A methionine on a helix of TnpV, a protein from Clostridia, lies among side chains from three helices of our starting design, a 92-residue minibinder.

Here is the target: MGRKKEELSIFEQMGGTYTEKDGILYPNICIGEEETEAMQNTFSGKYGDLWKKYLKENQLERYYHLVHLGQLRQKAAEINEEANELLERIMQKYLQKHKPENPDSTMEMWQLREQAKAMAEEVVLQDVVYCYH

And here is the starting binder: SNLSPEEREELKELRKAVITEMIKLAAALLNNDLEETEVIISHLLDLAGKSPRLKPFAKYVKEFREAFRNGDIEKAKDAFEKMQESRKAAFN

Predicted complex (target, then binder):
Amino acid sequence: MGRKKEELSIFEQMGGTYTEKDGILYPNICIGEEETEAMQNTFSGKYGDLWKKYLKENQLERYYHLVHLGQLRQKAAEINEEANELLERIMQKYLQKHKPENPDSTMEMWQLREQAKAMAEEVVLQDVVYCYH
Amino acid sequence: SNLSPEEREELKELRKAVITEMIKLAAALLNNDLEETEVIISHLLDLAGKSPRLKPFAKYVKEFREAFRNGDIEKAKDAFEKMQESRKAAFN
Repeated sequence: MGRKKEELSIFEQMGGTYTEKDGILYPNICIGEEETEAMQNTFSGKYGDLWKKYLKENQLERYYHLVHLGQLRQKAAEINEEANELLERIMQKYLQKHKPENPDSTMEMWQLREQAKAMAEEVVLQDVVYCYH
Repeated sequence: SNLSPEEREELKELRKAVITEMIKLAAALLNNDLEETEVIISHLLDLAGKSPRLKPFAKYVKEFREAFRNGDIEKAKDAFEKMQESRKAAFN
């Protein structure tokens, strides 16, 4: 719902419009979305890139809002860091509880780490990556 | 083009920085944040000084600043539109 004319912001008085989401006002500004989106879709880590794809497919308004603000890449990098931190914590807990029968076996250790990663990644994707941010 | 790969990358980064500050400017104006508006105008002028391609842009940023300080909404609107036009032209 827009403001009264007497209470218009400077941007609105200049003929600008905005989009309101969750009580926050976002200016509508024409930035050439293809150019800005291309600049912001550089690699942001495995989980950051998965999150950007998830956001574009499931939360399209939020996706383009971040593109318009120039914040998509930074946010994706933050999500990637958070995801990797959670992954390591879950993997560490799994490996504390599941020990190799032969602690000198490099093959057993690889297998355990792959099992830990598979378990941890499922949680990370559900709890961090495939979520609104 | 006669630009080296390094010069092209520098122009891409400059374009991105200008666009980011333009978004921040619009947001500051939407929130009537007068102090932040002045800070962003200063940042835009600093960025514009990094390339002769941005000389027309710098001119319109200065016109916007004067209109903004004088409360001249119509001149501010005109200058803002010319800032958008000139920044696009500088990188095409």

Every structure and effect you will see comes from comparing computer predictions, and none is measured. Each variant is made from, and judged against, the best design so far, the parent sequence.

## Variant 1: R15G/L29R

We begin on the binder's first helix. R15 forms a salt bridge with target E35, while L29 touches target I10, F11 and M14 and makes backbone hydrogen bonds with the first two. Our model estimates that R15G/L29R greatly diminishes binding. No reliable complex emerges. Losing the salt bridge or putting charge into a greasy patch could each be responsible.

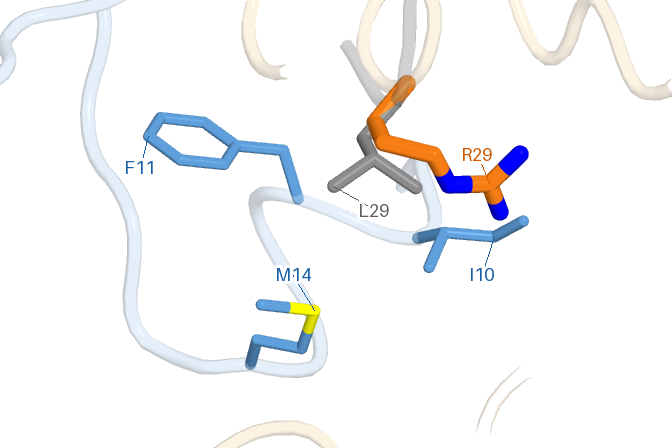
L29R, overlaid on the earlier pose near I10, F11 and M14, with the old side chain gray, the new one orange and target residues blue. The close-ups each come from a single predicted structure, whose polar contacts are dashed; some don't hold up in repeat predictions, and the text doesn't count them.

## Variant 2: L30N

Binder L30 nestles among target F11, E12, Y18, L25, Y26 and P27. Compared with the parent sequence, L30N produces far looser predicted binding. The model cannot place the binder with confidence, probably because a small polar amide suits this largely hydrophobic pocket poorly.

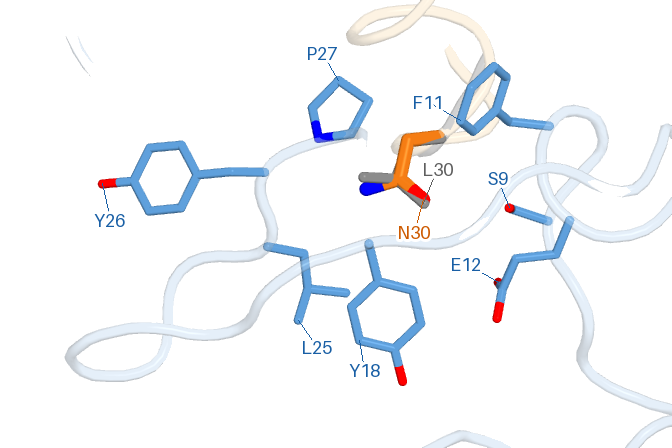
L30N, overlaid on the earlier pose near target F11, Y18, L25, Y26 and P27.

## Variant 3: A27S/E35I

Binder A27 rests on target P27, and the binder's own E35, in helix 2, has no steady partner. Should the binder carry A27S/E35I, its predicted affinity will rise. Serine keeps P27 and adds target F43, while isoleucine meets target Y64. Either contact could explain the gain, and both replacements enter the parent sequence.

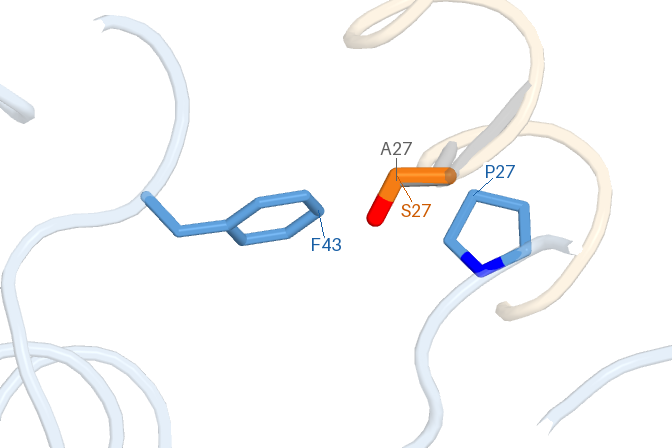
A27S beside target P27 and F43, with the old binder overlaid on the new pose.

## Variant 4: N31D

Binder N31 only grazes target L25 and K56. Introducing N31D is predicted to raise binding, so we carry it forward. The aspartate merely brushes K56. Charge attraction may help, but the contacts do not really explain the gain.

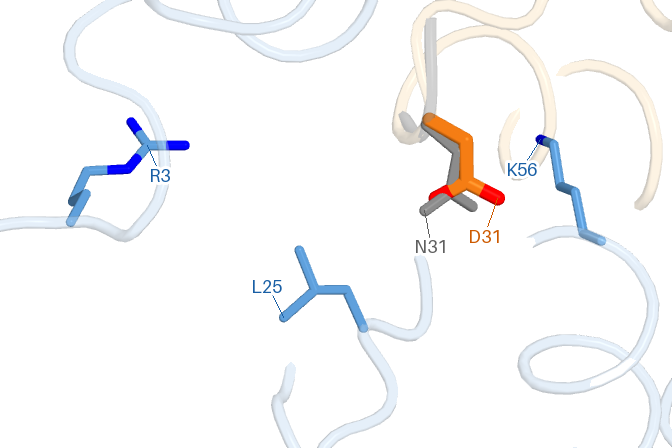
N31D with target R3, L25 and K56.

## Variant 5: I23A

Binder I23, in helix 1, now lies against target I31, A38, M39, T42 and F43. For the I23A variant, predicted binding deteriorates sharply. No dependable pose is found, presumably because a lone methyl group cannot fill this broad nonpolar hollow.

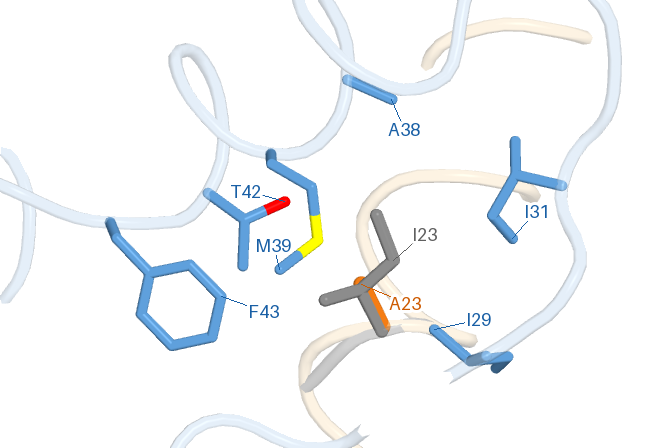
I23A, overlaid on the earlier pose near target I31, A38, M39, T42 and F43.

## Variant 6: L29V

We return to binder L29 and its contacts with target I10, F11 and M14. With L29V, modelled binding weakens greatly. The binder's placement becomes uncertain. Valine is still hydrophobic, but it is shorter and less comfortable in a helix, so leucine's shape seems to matter too.

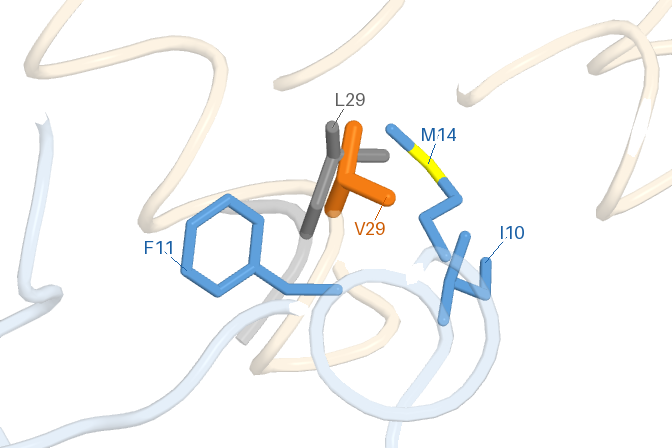
L29V, overlaid on the earlier pose near target I10, F11 and M14.

## Variant 7: K24M

Binder K24, in helix 1, makes only glancing contact with target T42. Our model estimates that K24M greatly boosts binding, and it joins the parent sequence. Methionine settles against target R73. Plausibly, a neutral, flexible chain can lie along the arginine where a like-charged lysine would be repelled.

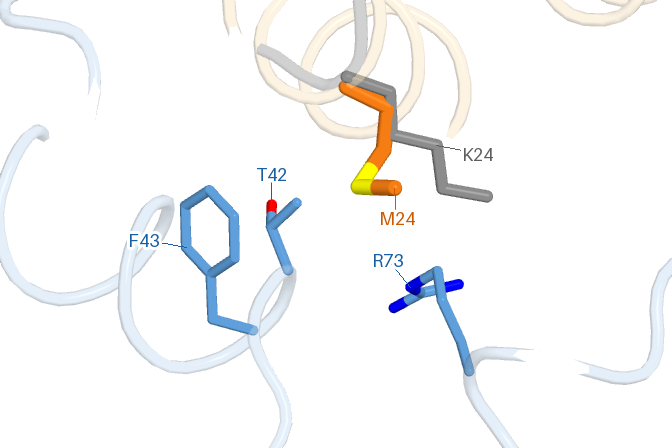
K24M with target T42, F43 and R73.

## Variant 8: I23T

Back to binder I23, which spans target I31, A38, M39, T42 and F43. Compared with the parent sequence, I23T produces looser predicted binding. Threonine keeps T42 and F43 and adds target I29, but loses the other three. As with alanine, too little hydrophobic bulk is the likely cause.

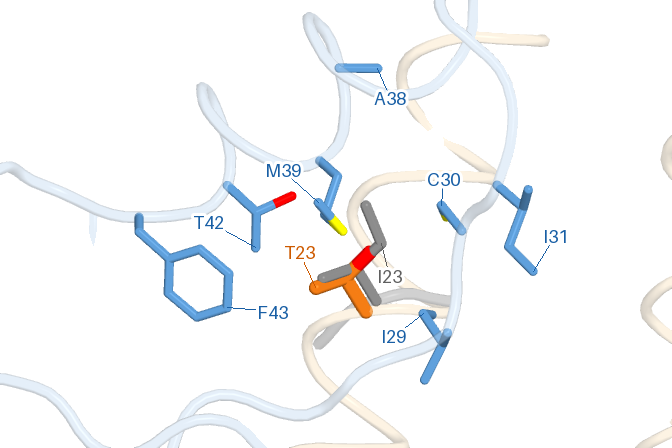
I23T with target I29, I31, A38, M39, T42 and F43.

## Variant 9: A26W

Binder A26, in helix 1, sits against target F11 and P27. Should the binder carry A26W, its predicted affinity will fall steeply. Tryptophan keeps both and reaches target I29, yet binder M24 loses target R73, and binder S27 loses target P27 and F43. The large ring probably wedges the helix away.

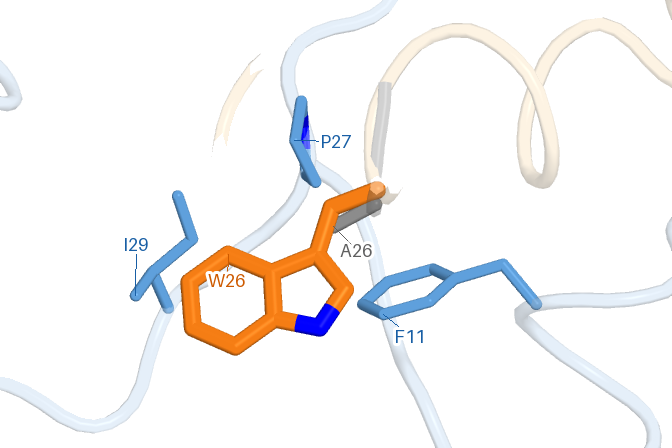
A26W with target F11, P27 and I29.

## Variant 10: K77I

In helix 4, binder K77 leans on target M14. Introducing K77I is expected to leave binding essentially intact, and we keep the lysine. Isoleucine also touches M14, suggesting that this contact needs only a stretch of hydrocarbon.

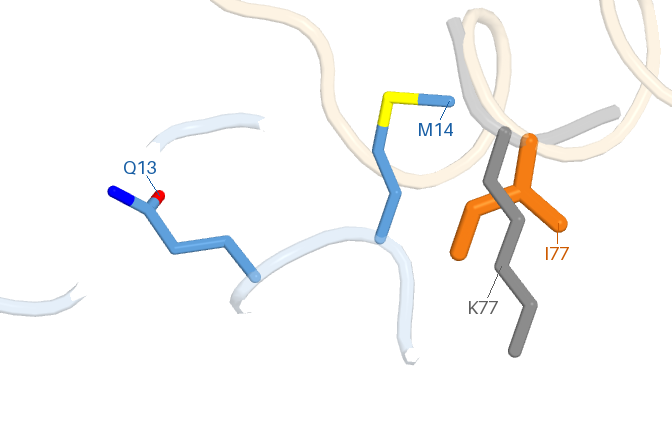
K77I with target Q13 and M14.

## Variant 11: I73T

One turn away, binder I73 touches target Q13 and M14. For the I73T variant, predicted binding persists about unchanged, and the parent sequence stays. Threonine holds Q13 but releases M14, perhaps at little cost because other binder residues still surround that methionine.

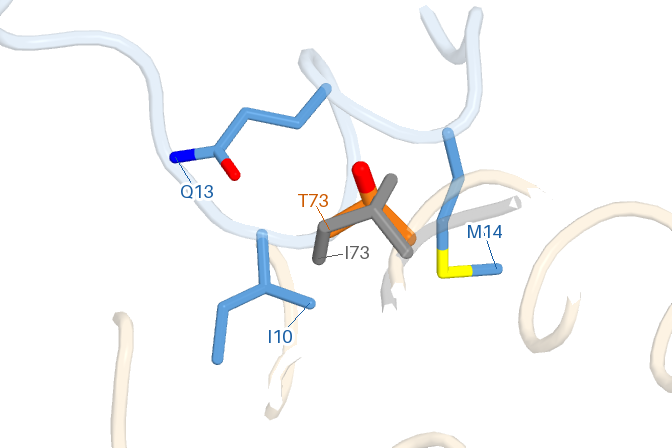
I73T with target I10, Q13 and M14.

## Variant 12: S27Y

Binder S27 fits against target P27 and F43. With S27Y, modelled binding weakens greatly. Tyrosine keeps P27 but trades F43 for target Y26, which binder L30 no longer touches. A new salt bridge between binder D31 and target K56 does not compensate, and the ring is probably too bulky here.

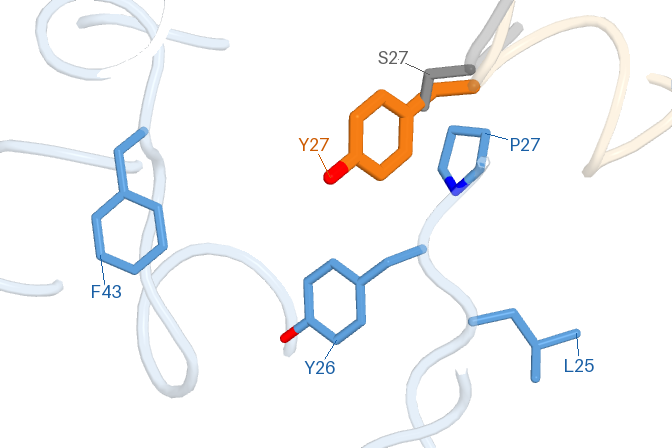
S27Y with target L25, Y26, P27 and F43.

## Variant 13: L29R/D33E

Binder L29 contacts target I10, F11 and M14. In the loop just beyond, binder D33 forms a salt bridge with target K56 and both touches and hydrogen-bonds to target Y64. Our model estimates that L29R/D33E severely diminishes binding. It finds no trustworthy arrangement. Arginine among nonpolar residues is again a suspect, but this pair cannot assign the blame.

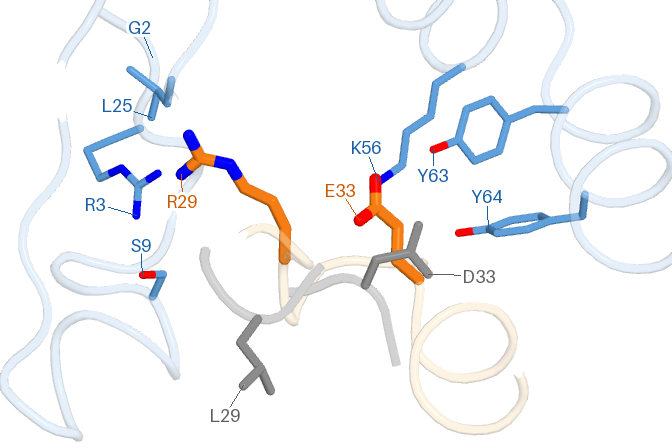
L29R/D33E, overlaid on the earlier pose near target S9, L25, K56, Y63 and Y64.

## Variant 14: F80I

Binder F80, in helix 4, covers target F11, M14 and I29. Compared with the parent sequence, F80I produces looser predicted binding. Isoleucine retains only M14, and binder I19 and I23 both lose target I31. The broad ring seems necessary to bridge this patch.

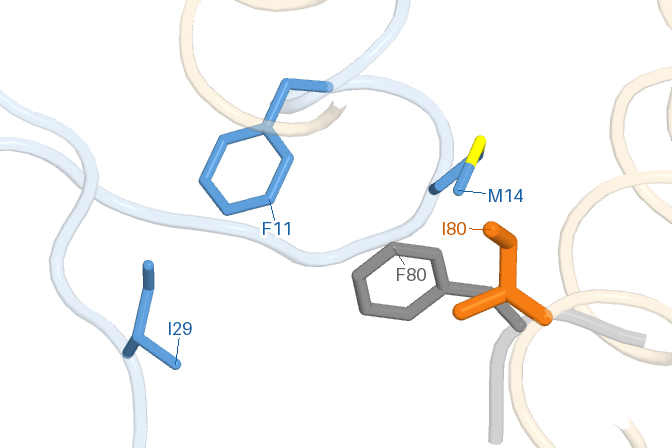
F80I with target F11, M14 and I29.

## Variant 15: K77V

We revisit binder K77, which lies against target M14. Should the binder carry K77V, its predicted affinity will hold roughly steady, so lysine stays. Like isoleucine, valine preserves the contact, suggesting that neither length nor charge matters much here.

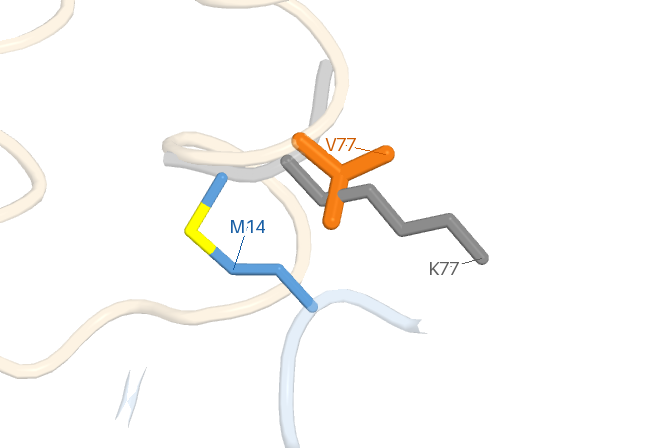
K77V with target M14.

## Variant 16: D33E

Now we change only binder D33, the partner of target K56 and Y64. Introducing D33E is predicted to lower binding substantially. Glutamate keeps the salt bridge and hydrogen bond, but leans on K56 and target Y63 instead of Y64. The extra carbon may strain the loop, though the contacts hardly explain so large a loss.

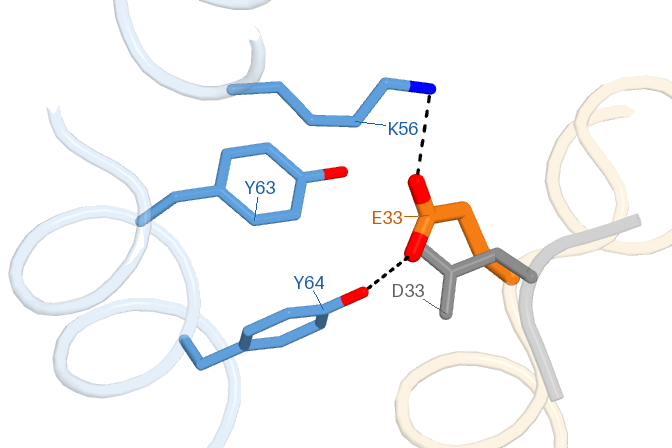
D33E with target K56, Y63 and Y64.

## Variant 17: L30R

Binder L30 fills the pocket of target F11, E12, Y18, L25, Y26 and P27. For the L30R variant, predicted binding deteriorates sharply. Arginine touches Y18 and hydrogen-bonds to the L25 backbone, but gives up the rest. Like asparagine, it appears unable to replace leucine's snug nonpolar fit.

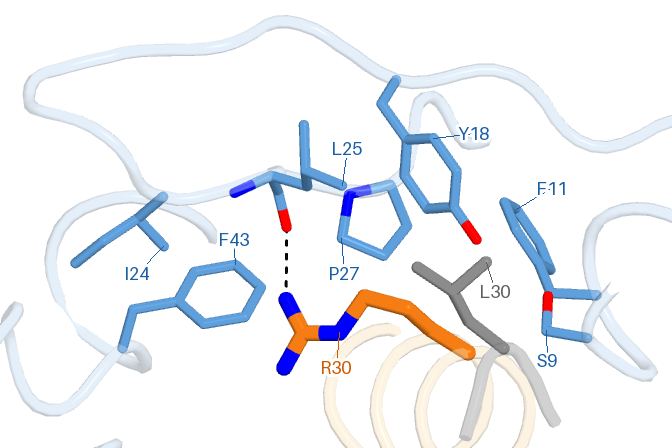
L30R with target F11, Y18, L25 and P27.

## Variant 18: L30Y/I35D

Binder L30 occupies that same pocket, while binder I35 rests on target Y64. With L30Y/I35D, modelled binding weakens greatly. Tyrosine keeps target F11, E12 and Y18 but loses L25, Y26 and P27. Aspartate still touches Y64, adding a hydrogen bond to it and a salt bridge with target K56. A poorly filled pocket would fit the earlier results, but neither replacement is tested alone.

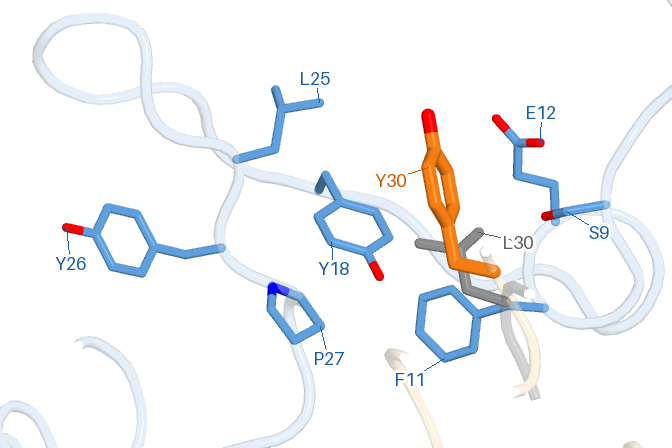
L30Y with target F11, E12, Y18, L25, Y26 and P27.

## Variant 19: D31N

Binder D31 just skims target K56. Our model estimates that D31N, restoring the original residue, does not appreciably change binding, so aspartate stays. Asparagine skims K56 too. The earlier gain from N31D may therefore be fragile, or depend on the surrounding sequence.

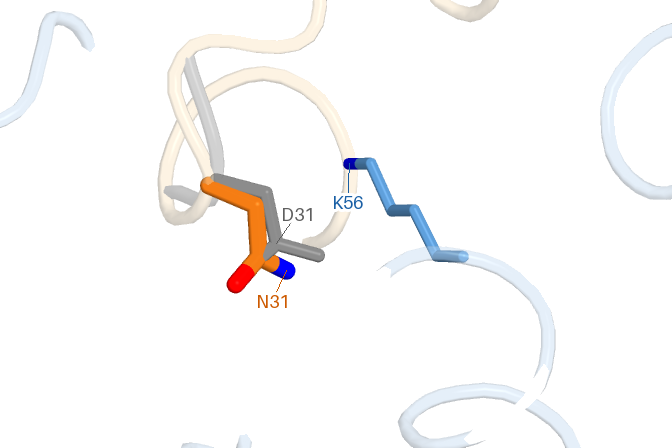
D31N with target K56.

## What this target wants

The best design is variant 7, carrying K24M/A27S/N31D/E35I, with a confidently modelled interface and far stronger predicted binding than the start.

Here is its sequence: SNLSPEEREELKELRKAVITEMIMLASALLDNDLIETEVIISHLLDLAGKSPRLKPFAKYVKEFREAFRNGDIEKAKDAFEKMQESRKAAFN

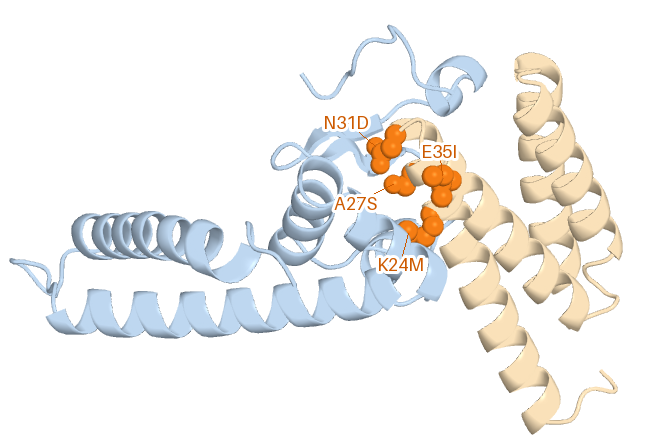
The final complex, with the target pale blue, the binder pale orange and side chains that differ from the start as orange spheres.

The predictions favor a first helix with closely fitted hydrophobic side chains: isoleucine at 23 against the target's I31 and F43, leucine at 29 against its I10, F11 and M14, and leucine at 30 in the pocket beside its Y18. They prefer small residues at binder positions 26 and 27, and methionine over lysine at 24, facing target R73.

Elsewhere, they favor binder F80 across target F11, M14 and I29, and the short acid of binder D33 at target K56 and Y64. Isoleucine at binder position 35 is supported only together with serine at 27, while positions 31, 73 and 77 tolerate the replacements tried in the final background.

What they disfavor is shrinking the hydrophobic anchors or making them polar, forcing aromatic rings into 26 or 27, and lengthening the acid at 33.